Interviewer: The target is dinitrogenase iron-molybdenum cofactor from Spirochaetales bacterium, possibly one domain of it.
Target sequence: MKNRIGTVAVAIDKGKISEHFGLCDHFLVFKTDGKKISETVEIPNPGHRPCELPEIVAKWGVDTVIVGNMGKTAGQNSTLAGLNVVIGAKGDATEAVKALLKGDLISMGGYCDAWMCEFFYNDSDN
Starting binder sequence: SRAARIKRKQYKLAARFRRKVRAINRKIRAPGASGGERRRYRRQRRRLEKRYERKFIKLVKELLR

The predicted pose of the binder on its target:
Amino acid sequence: MKNRIGTVAVAIDKGKISEHFGLCDHFLVFKTDGKKISETVEIPNPGHRPCELPEIVAKWGVDTVIVGNMGKTAGQNSTLAGLNVVIGAKGDATEAVKALLKGDLISMGGYCDAWMCEFFYNDSDN
Amino acid sequence: SRAARIKRKQYKLAARFRRKVRAINRKIRAPGASGGERRRYRRQRRRLEKRYERKFIKLVKELLR
Repeated sequence: MKNRIGTVAVAIDKGKISEHFGLCDHFLVFKTDGKKISETVEIPNPGHRPCELPEIVAKWGVDTVIVGNMGKTAGQNSTLAGLNVVIGAKGDATEAVKALLKGDLISMGGYCDAWMCEFFYNDSDN
Repeated sequence: SRAARIKRKQYKLAARFRRKVRAINRKIRAPGASGGERRRYRRQRRRLEKRYERKFIKLVKELLR
């Protein structure tokens, strides 16, 4: 069941939508009324374990995440946290958010198999 | 501005966290570390992660209010 779109986080690398949710440089967070963007702020990637980051981002008040790709565990945790996740986005963050608000942005593909959370610190049994 | 001040605080907090985590990771990876010592350091890292998480979320909520 799809929740109302209000606050959208976009993972960013090199000024564009990141191919990696957990290892992005920062997030651009867009406050919207469901139709238009009212405010945009930058939030640095806090550097948490990728699989734990969805819960943290949800606690920021974000309801929707846009990214190029996300690990399977992070994707599962995003669902458990009630986040809408759009995979397969690329290019400009603002344009992606505008497309999302118009209903034109389609989530593409599955999650990647990277096990970044279990080996985030390069020590097993996390 | 307020947004710029909070952003600076977030970057400083993140940098401090990374430095502390790197220090703990060096102890975990030390060739002479026992399994028990590594477990103790991992617990220390986990406590650090939880404290950092709370502080970071507080700054984000301040930014978005």
Both the structures and the outcomes discussed here come from a computer model and not from measurement, so take them as likely but unverified. Round one joins three swaps on the binder's second helix: R42Y + E49Q + E53Y. What happens?

Designer: The trio is predicted to bind much worse. In the starting design, binder R42 forms a salt bridge with target D123, E49 pairs with target R49 and hydrogen-bonds to Y121, and E53 pairs with target K59 while packing against H48 and I56. Afterwards, Y42 and Q49 have no steady contact with the target, and Y53 only grazes I56. The whole pose moves too. A likely reason is that three charged side chains facing opposite charges all become neutral at once, though the round can't say which loss matters most. The starting design remains the current lead.

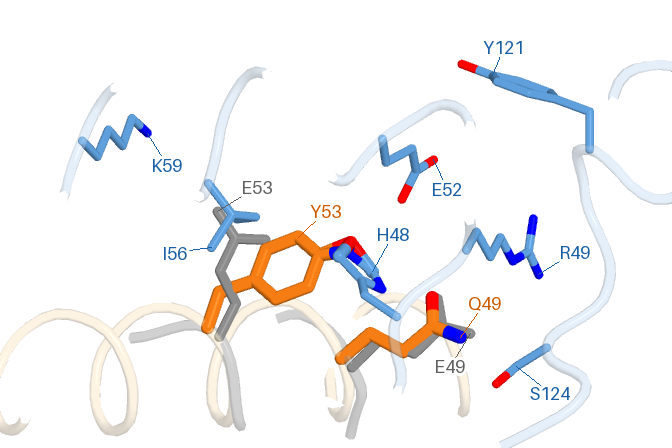
E49Q and E53Y, with the old side chains in gray, the new ones in orange and the target's H48, R49, E52, I56, K59, Y121 and S124 in blue. Here and below, any dashes link polar atoms that lie close in one sampled model; the description keeps to bonds found in a majority of the models.

Interviewer: Next come I28Y, near the end of helix 1, and R45P + E53Q on helix 2. How does that set do?

Designer: It is predicted to diminish binding, though less drastically. I28 only brushes target D123 at first, and Y28 finds nothing steady. R45 packs on target Y121 and forms a salt bridge with D123; P45 keeps the packing but loses the charge pairing. Q53 still packs on I56 and swaps the salt bridge with K59 for a hydrogen bond. Binder A14 and F17 gain contacts with the P46–H48 loop, while Y52 loses its own there. Proline fits poorly inside a helix, which may contribute, but the three effects can't be separated. The lead is unchanged.

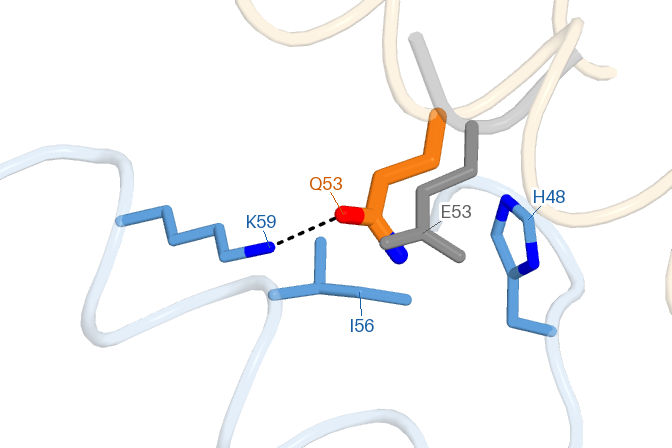
E53Q, beside the target's H48, I56 and K59.

Interviewer: Now F17V on helix 1, with R42Y + F56Y on helix 2. Does the lead change?

Designer: No, this set is predicted to bind far worse. In the lead, F17 lightly touches target P46, G47 and Y121, R42 pairs with D123, and F56 packs among I43, P44, P46 and W60. The model can't settle on a reliable placement for the variant, so there are no new contacts to compare. Losing the positive charge opposite D123 may hurt, but blame can't be shared out among the three.

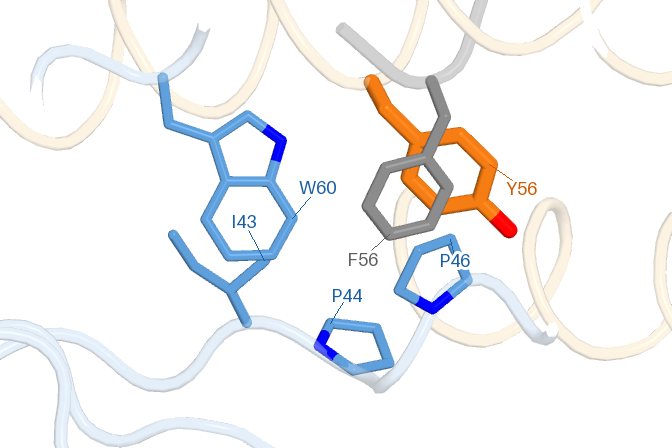
F56Y, with the target's I43, P44, P46 and W60.

Interviewer: A single swap this time, R29N, at the end of helix 1. The arginine hydrogen-bonds to the backbone of target Y121. What does asparagine do?

Designer: It is predicted to boost binding. N29 lets go of Y121 and turns to target S124, hydrogen-bonding to both its side chain and its backbone and packing against it. Neighboring I28 now packs on D123, while K7, far along the same helix, stops packing on E42. Asparagine is small and polar, which plausibly suits a polar serine better than a long charged chain does. R29N is carried forward, and the design containing it becomes the current lead.

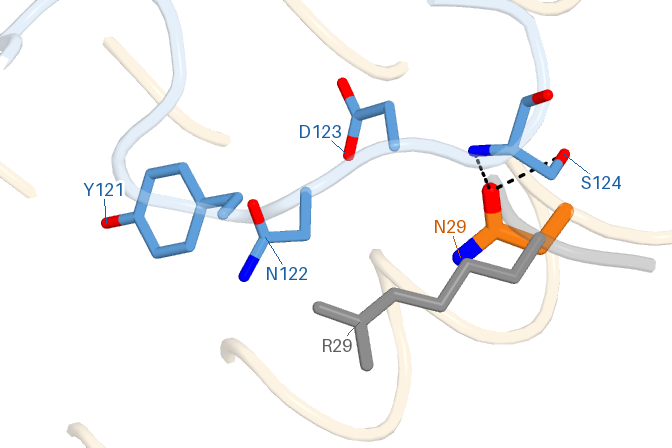
R29N, near the target's Y121, N122, D123 and S124.

Interviewer: On that lead, the next round tries Y11R on helix 1 and R38K + Y52T on helix 2. What is the verdict?

Designer: Much worse binding is predicted. Y11 packs on target P44, R38 packs on D125, and Y52 packs on P46 and H48 while hydrogen-bonding to the backbone of P46. The variant has no trustworthy modelled placement, so its contacts can't explain the drop. One possibility is that arginine at 11 is a poor replacement for an aromatic ring resting on a proline. The swaps arrive together, so R38K and Y52T are neither cleared nor condemned.

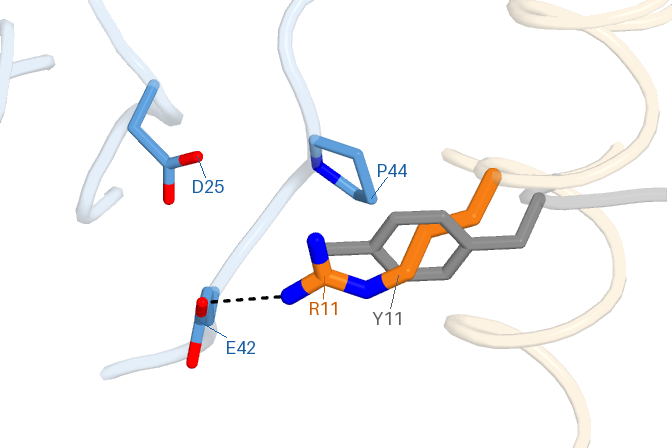
Y11R, with the target's D25, E42 and P44.

Interviewer: R65Y changes the binder's very last residue, in a loop, where arginine just grazes target K31. Does it matter?

Designer: Yes, it is predicted to bind worse. Y65 has no steady contact with the target, yet neighboring L64 gains packing on K31. On paper that looks close to an even trade, so the contacts don't account for the decline. The lead stays as it is.

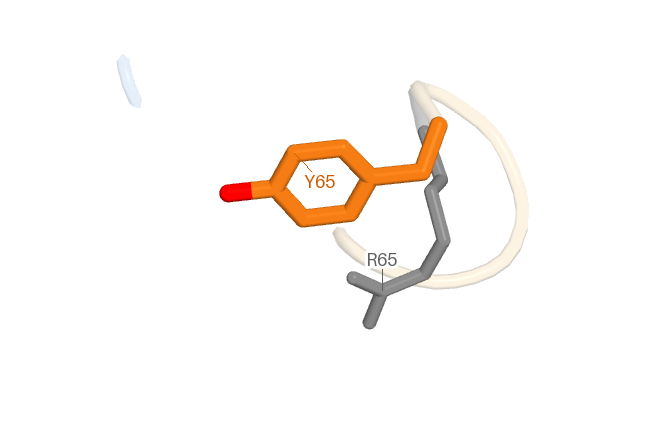
R65Y, where no target residue lies close enough to be drawn.

Interviewer: Three helix 2 swaps follow: R45K + E53K + I57N. How do they fare?

Designer: They are predicted to diminish binding severely. In the lead, R45 packs on target Y121 and pairs with D123, E53 pairs with K59 and packs on H48 and I56, and I57 packs on I56 and K59. No reliable pose emerges for the variant. E53K would set a positive charge near target K59, where like charges should repel, and that is a reasonable suspicion. It remains one of three changes, however.

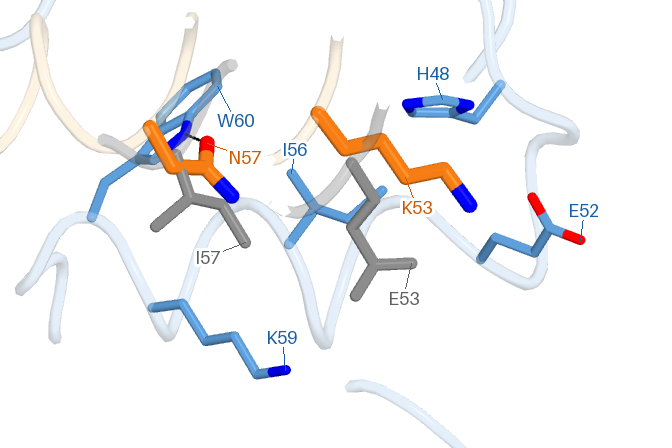
E53K and I57N, around the target's H48, E52, I56, K59 and W60.

Interviewer: Then I28E on helix 1, R45F on helix 2 and R65D at the tail. What does the model say?

Designer: It predicts a large loss of binding. F45 still packs on target Y121, but the salt bridge to D123 is gone. E28 no longer packs on D123, D65 makes no steady contact, and N29 loses all its contacts with S124. K7 regains packing on E42, which is evidently not enough. The likeliest thread is charge: this set removes a positive partner of D123 and adds a negative residue nearby. The lead holds.

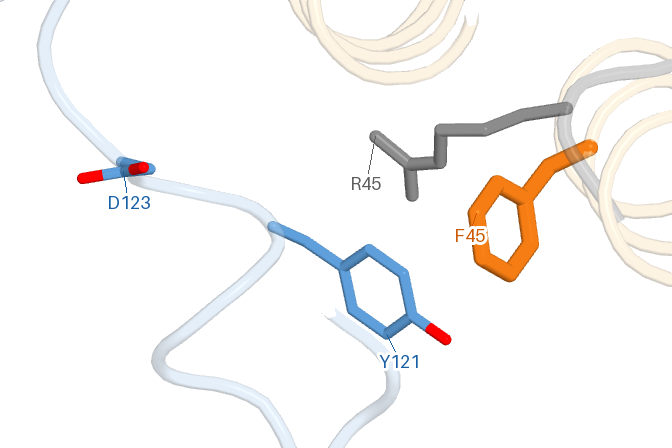
R45F, beside the target's Y121 and D123.

Interviewer: R46Y + E49D + K61R all fall on helix 2. E49D even keeps the charge. Is that gentler?

Designer: Not as a set, which is predicted to bind far worse. D49 hydrogen-bonds to target H48 but loses the salt bridge with R49 and the contacts with Y121. Aspartate is shorter than glutamate, so reach may be the problem. Y46 gives up a salt bridge with target E52, while R61, like K61 before it, merely grazes K59. Over on helix 1, I28 loses its packing and N29 its hydrogen bonds. The shares of blame stay unknown.

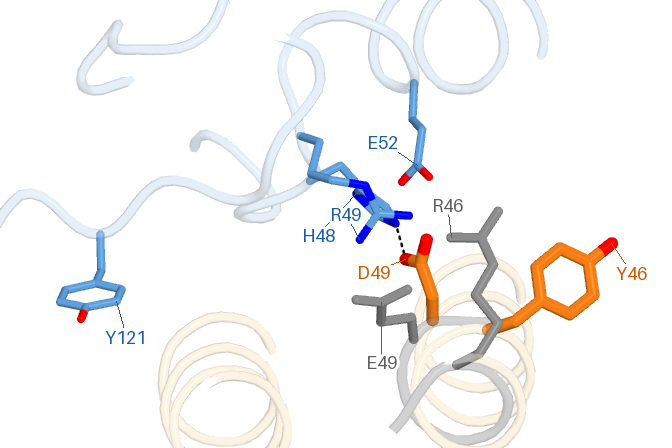
E49D and R46Y, with the target's H48, R49, E52 and Y121.

Interviewer: N29S revisits the swap carried forward on helix 1, alongside R45V + E53Y on helix 2. Where does that land?

Designer: Roughly level with the current lead, by prediction. S29 loses the contacts with target S124, and V45 loses both Y121 and D123. R42's salt bridge with D123 goes as well. In return, Y53 hydrogen-bonds to the backbone of target G47 and R49 while still packing on H48 and I56, and both F17 and E49 pick up H48. Gains around the G47–R49 loop may offset the losses near D123 and S124. With no net benefit, nothing is carried forward.

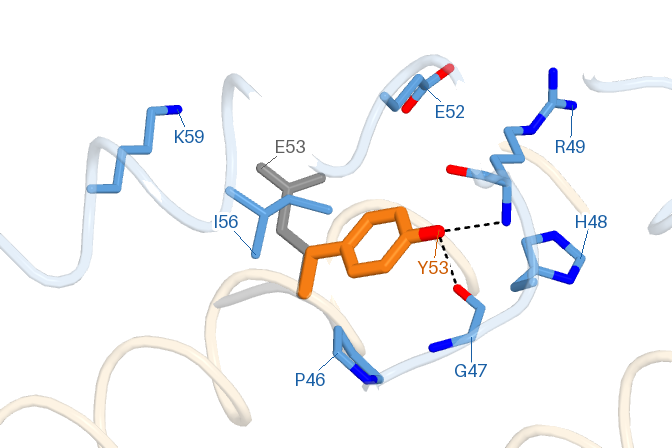
E53Y, near the target's P46, G47, H48, R49, E52, I56 and K59.

Interviewer: V21T is a lone swap in the middle of helix 1, where valine packs on target Y121. The two side chains are similar in size. Is it a quiet change?

Designer: Far from it: binding is predicted to fall sharply. T21 has no steady contact with Y121, and further along the helix I28 loses D123 and N29 loses its hydrogen bonds to S124. Threonine brings a polar hydroxyl where valine is purely greasy, which probably weakens the packing against the aromatic ring. Because the swap is alone, the loss is its own. The lead keeps V21.

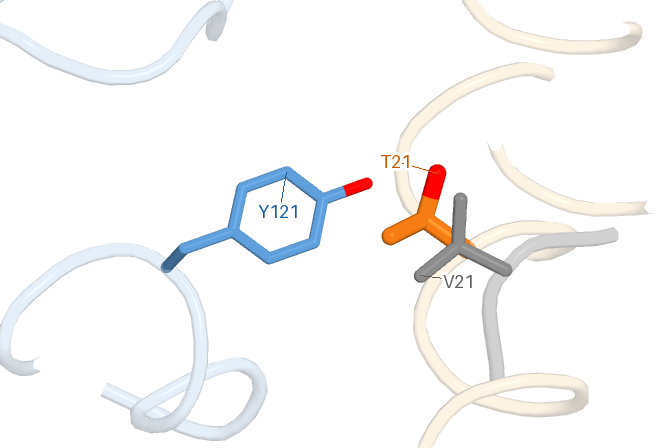
V21T, facing the target's Y121.

Interviewer: F56Y returns, this time by itself. What does it show?

Designer: It is predicted to bind much worse even without company. Y56 still packs on target I43, P46 and W60, and gains a hydrogen bond to the backbone of P44 in place of packing there. So the contact list looks nearly as good as before and doesn't explain the size of the drop. Perhaps the added hydroxyl is costly in such a greasy spot. Phenylalanine stays.

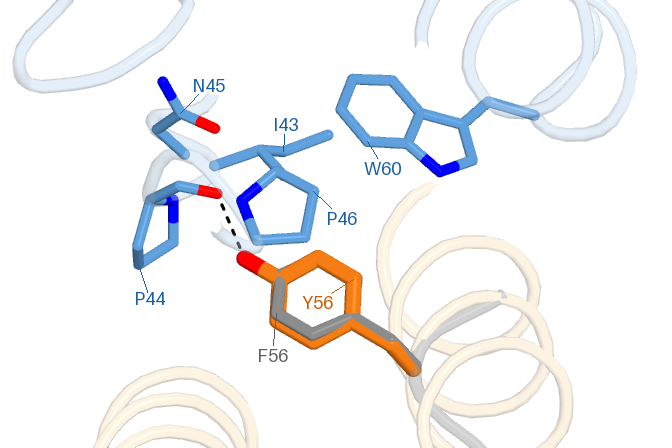
F56Y, among the target's I43, P44, N45, P46 and W60.

Interviewer: K61E, on helix 2, also comes alone. The lysine barely reaches target K59. Could a negative charge there help?

Designer: It sounds sensible, but the swap is predicted to diminish binding heavily. E61 makes no steady contact, with K59 or anything else on the target. K7 gains packing on E42, and I57 trades I56 for W60. None of that accounts for so large a fall, so the cause stays open. The lead is unchanged.

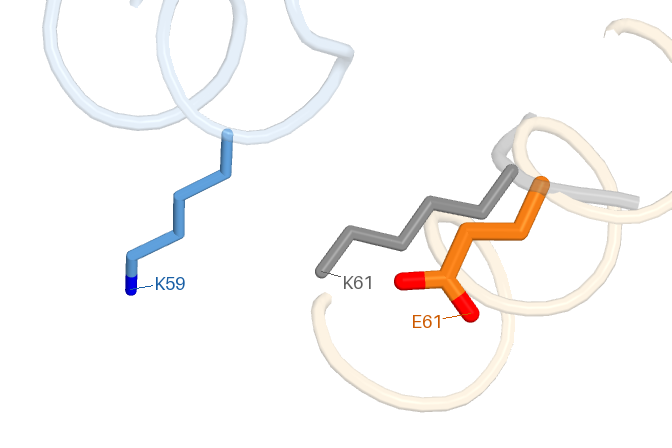
K61E, beside the target's K59.

Interviewer: The next set puts V21I on helix 1 with Y52T + K61E on helix 2. What is the result?

Designer: Much weaker binding is predicted, and the model offers no dependable pose. In the lead, V21 packs on target Y121, and Y52 packs on P46 and H48 and hydrogen-bonds to the backbone of P46. K61E is already predicted to be harmful alone, so it could account for much of this. V21I and Y52T can't be judged from the round.

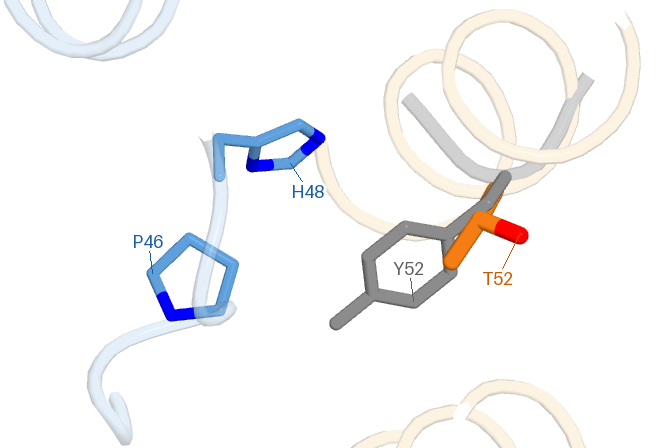
Y52T, with the variant laid onto the earlier design's pose, near the target's P46 and H48.

Interviewer: R38E reverses a charge at the start of helix 2, where arginine packs on target D125. How does that turn out?

Designer: Binding is predicted to be far worse. E38 makes no steady contact, and I28 and N29 on helix 1 lose their hold on D123 and S124. K7 and L64 gain some packing, without rescuing the design. Two negative charges repel, so glutamate opposite D125 is a plausible culprit. R38 is kept.

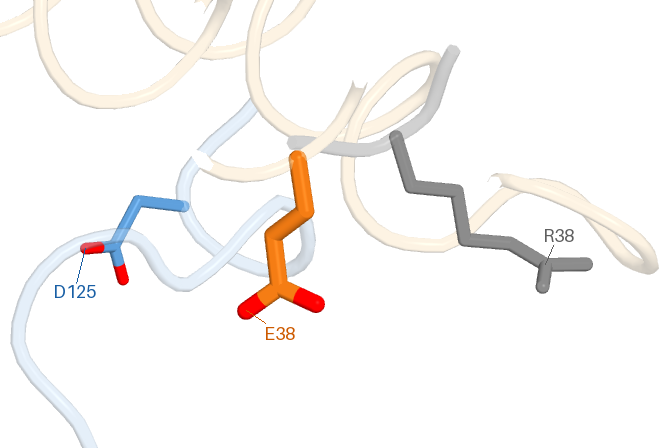
R38E, beside the target's D125.

Interviewer: R38K + Y52T come back together, now with A14S on helix 1. A14 has no steady contact with the target in the lead. What changes?

Designer: The trio is predicted to bind better. S14 hydrogen-bonds to the backbone of target N45 and P46 and packs on P46. K38 still packs on D125 and adds a hydrogen bond to S124. T52 gives up P46 but keeps H48, and F17 now packs on G47 and H48. There are losses as well, including I28's packing on D123. Serine's polar group probably helps by meeting exposed backbone, though no single swap can claim the gain. All three are carried forward alongside R29N as the new lead.

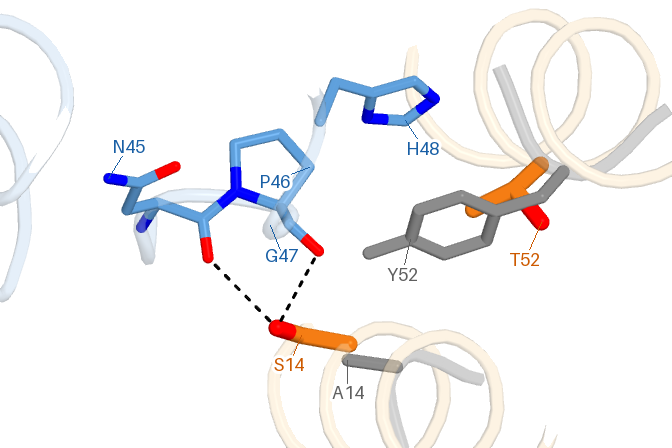
Y52T and A14S, around the target's N45, P46, G47 and H48.

Interviewer: S14M tests that new serine directly. Would a larger, greasier side chain do more against P46?

Designer: No, it is predicted to bind far worse. M14 still packs on target P46, but the hydrogen bonds to the backbone of N45 and P46 disappear, since methionine's side chain can't replace them well. K7 and Y11 lose contacts with E42, and F17 loses G47. I28 and I57 regain some packing, which doesn't make up for it. Serine stays.

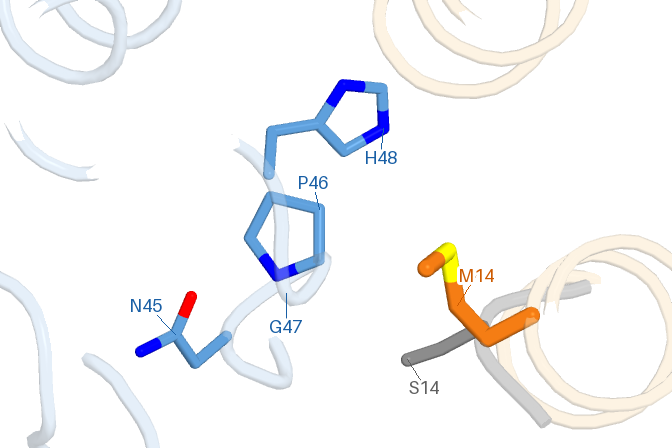
S14M, near the target's N45, P46, G47 and H48.

Interviewer: So which design comes out on top?

Designer: The one carrying R29N, A14S, R38K and Y52T, which is predicted to bind far better than the starting design.
Final binder sequence: SRAARIKRKQYKLSARFRRKVRAINRKINAPGASGGEKRRYRRQRRRLEKRTERKFIKLVKELLR

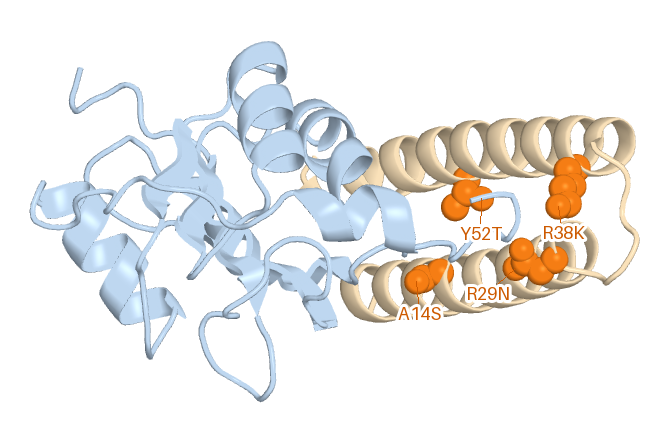
The whole final complex, with the target in pale blue, the binder in pale orange and the side chains that differ from the start as orange spheres.

Interviewer: What does this target want from a binder?

Designer: The predictions favor a greasy core with matched polar and charged contacts around it. At the core, F56 sits against target P44 and P46, and V21 against Y121. Keep both free of added hydroxyls: F56Y and V21T each cost a lot alone. V60 and L63, never varied, add greasy contacts with I43, W60 and V41.

Near the target's acidic tail, positive charge is favored. R42 pairs with D123 and D125, R45 with D123, and K38 sits by D125. R38E is harmful alone; the evidence at 42 and 45 comes only from mixed sets, and one containing R45V breaks even. Position 29 favors a small polar asparagine that reaches S124.

Along the N45–H48 loop, position 14 favors serine over methionine. T52 works in the winning trio but appears in two losing sets, so its own value is unclear. Glutamate at 49 and 53 matches target R49 and K59; replacements there never beat the lead, though they were always tested in company.

Finally, avoid judging by contacts alone. K61E and R65Y touch almost nothing on the target, yet both are predicted to weaken binding.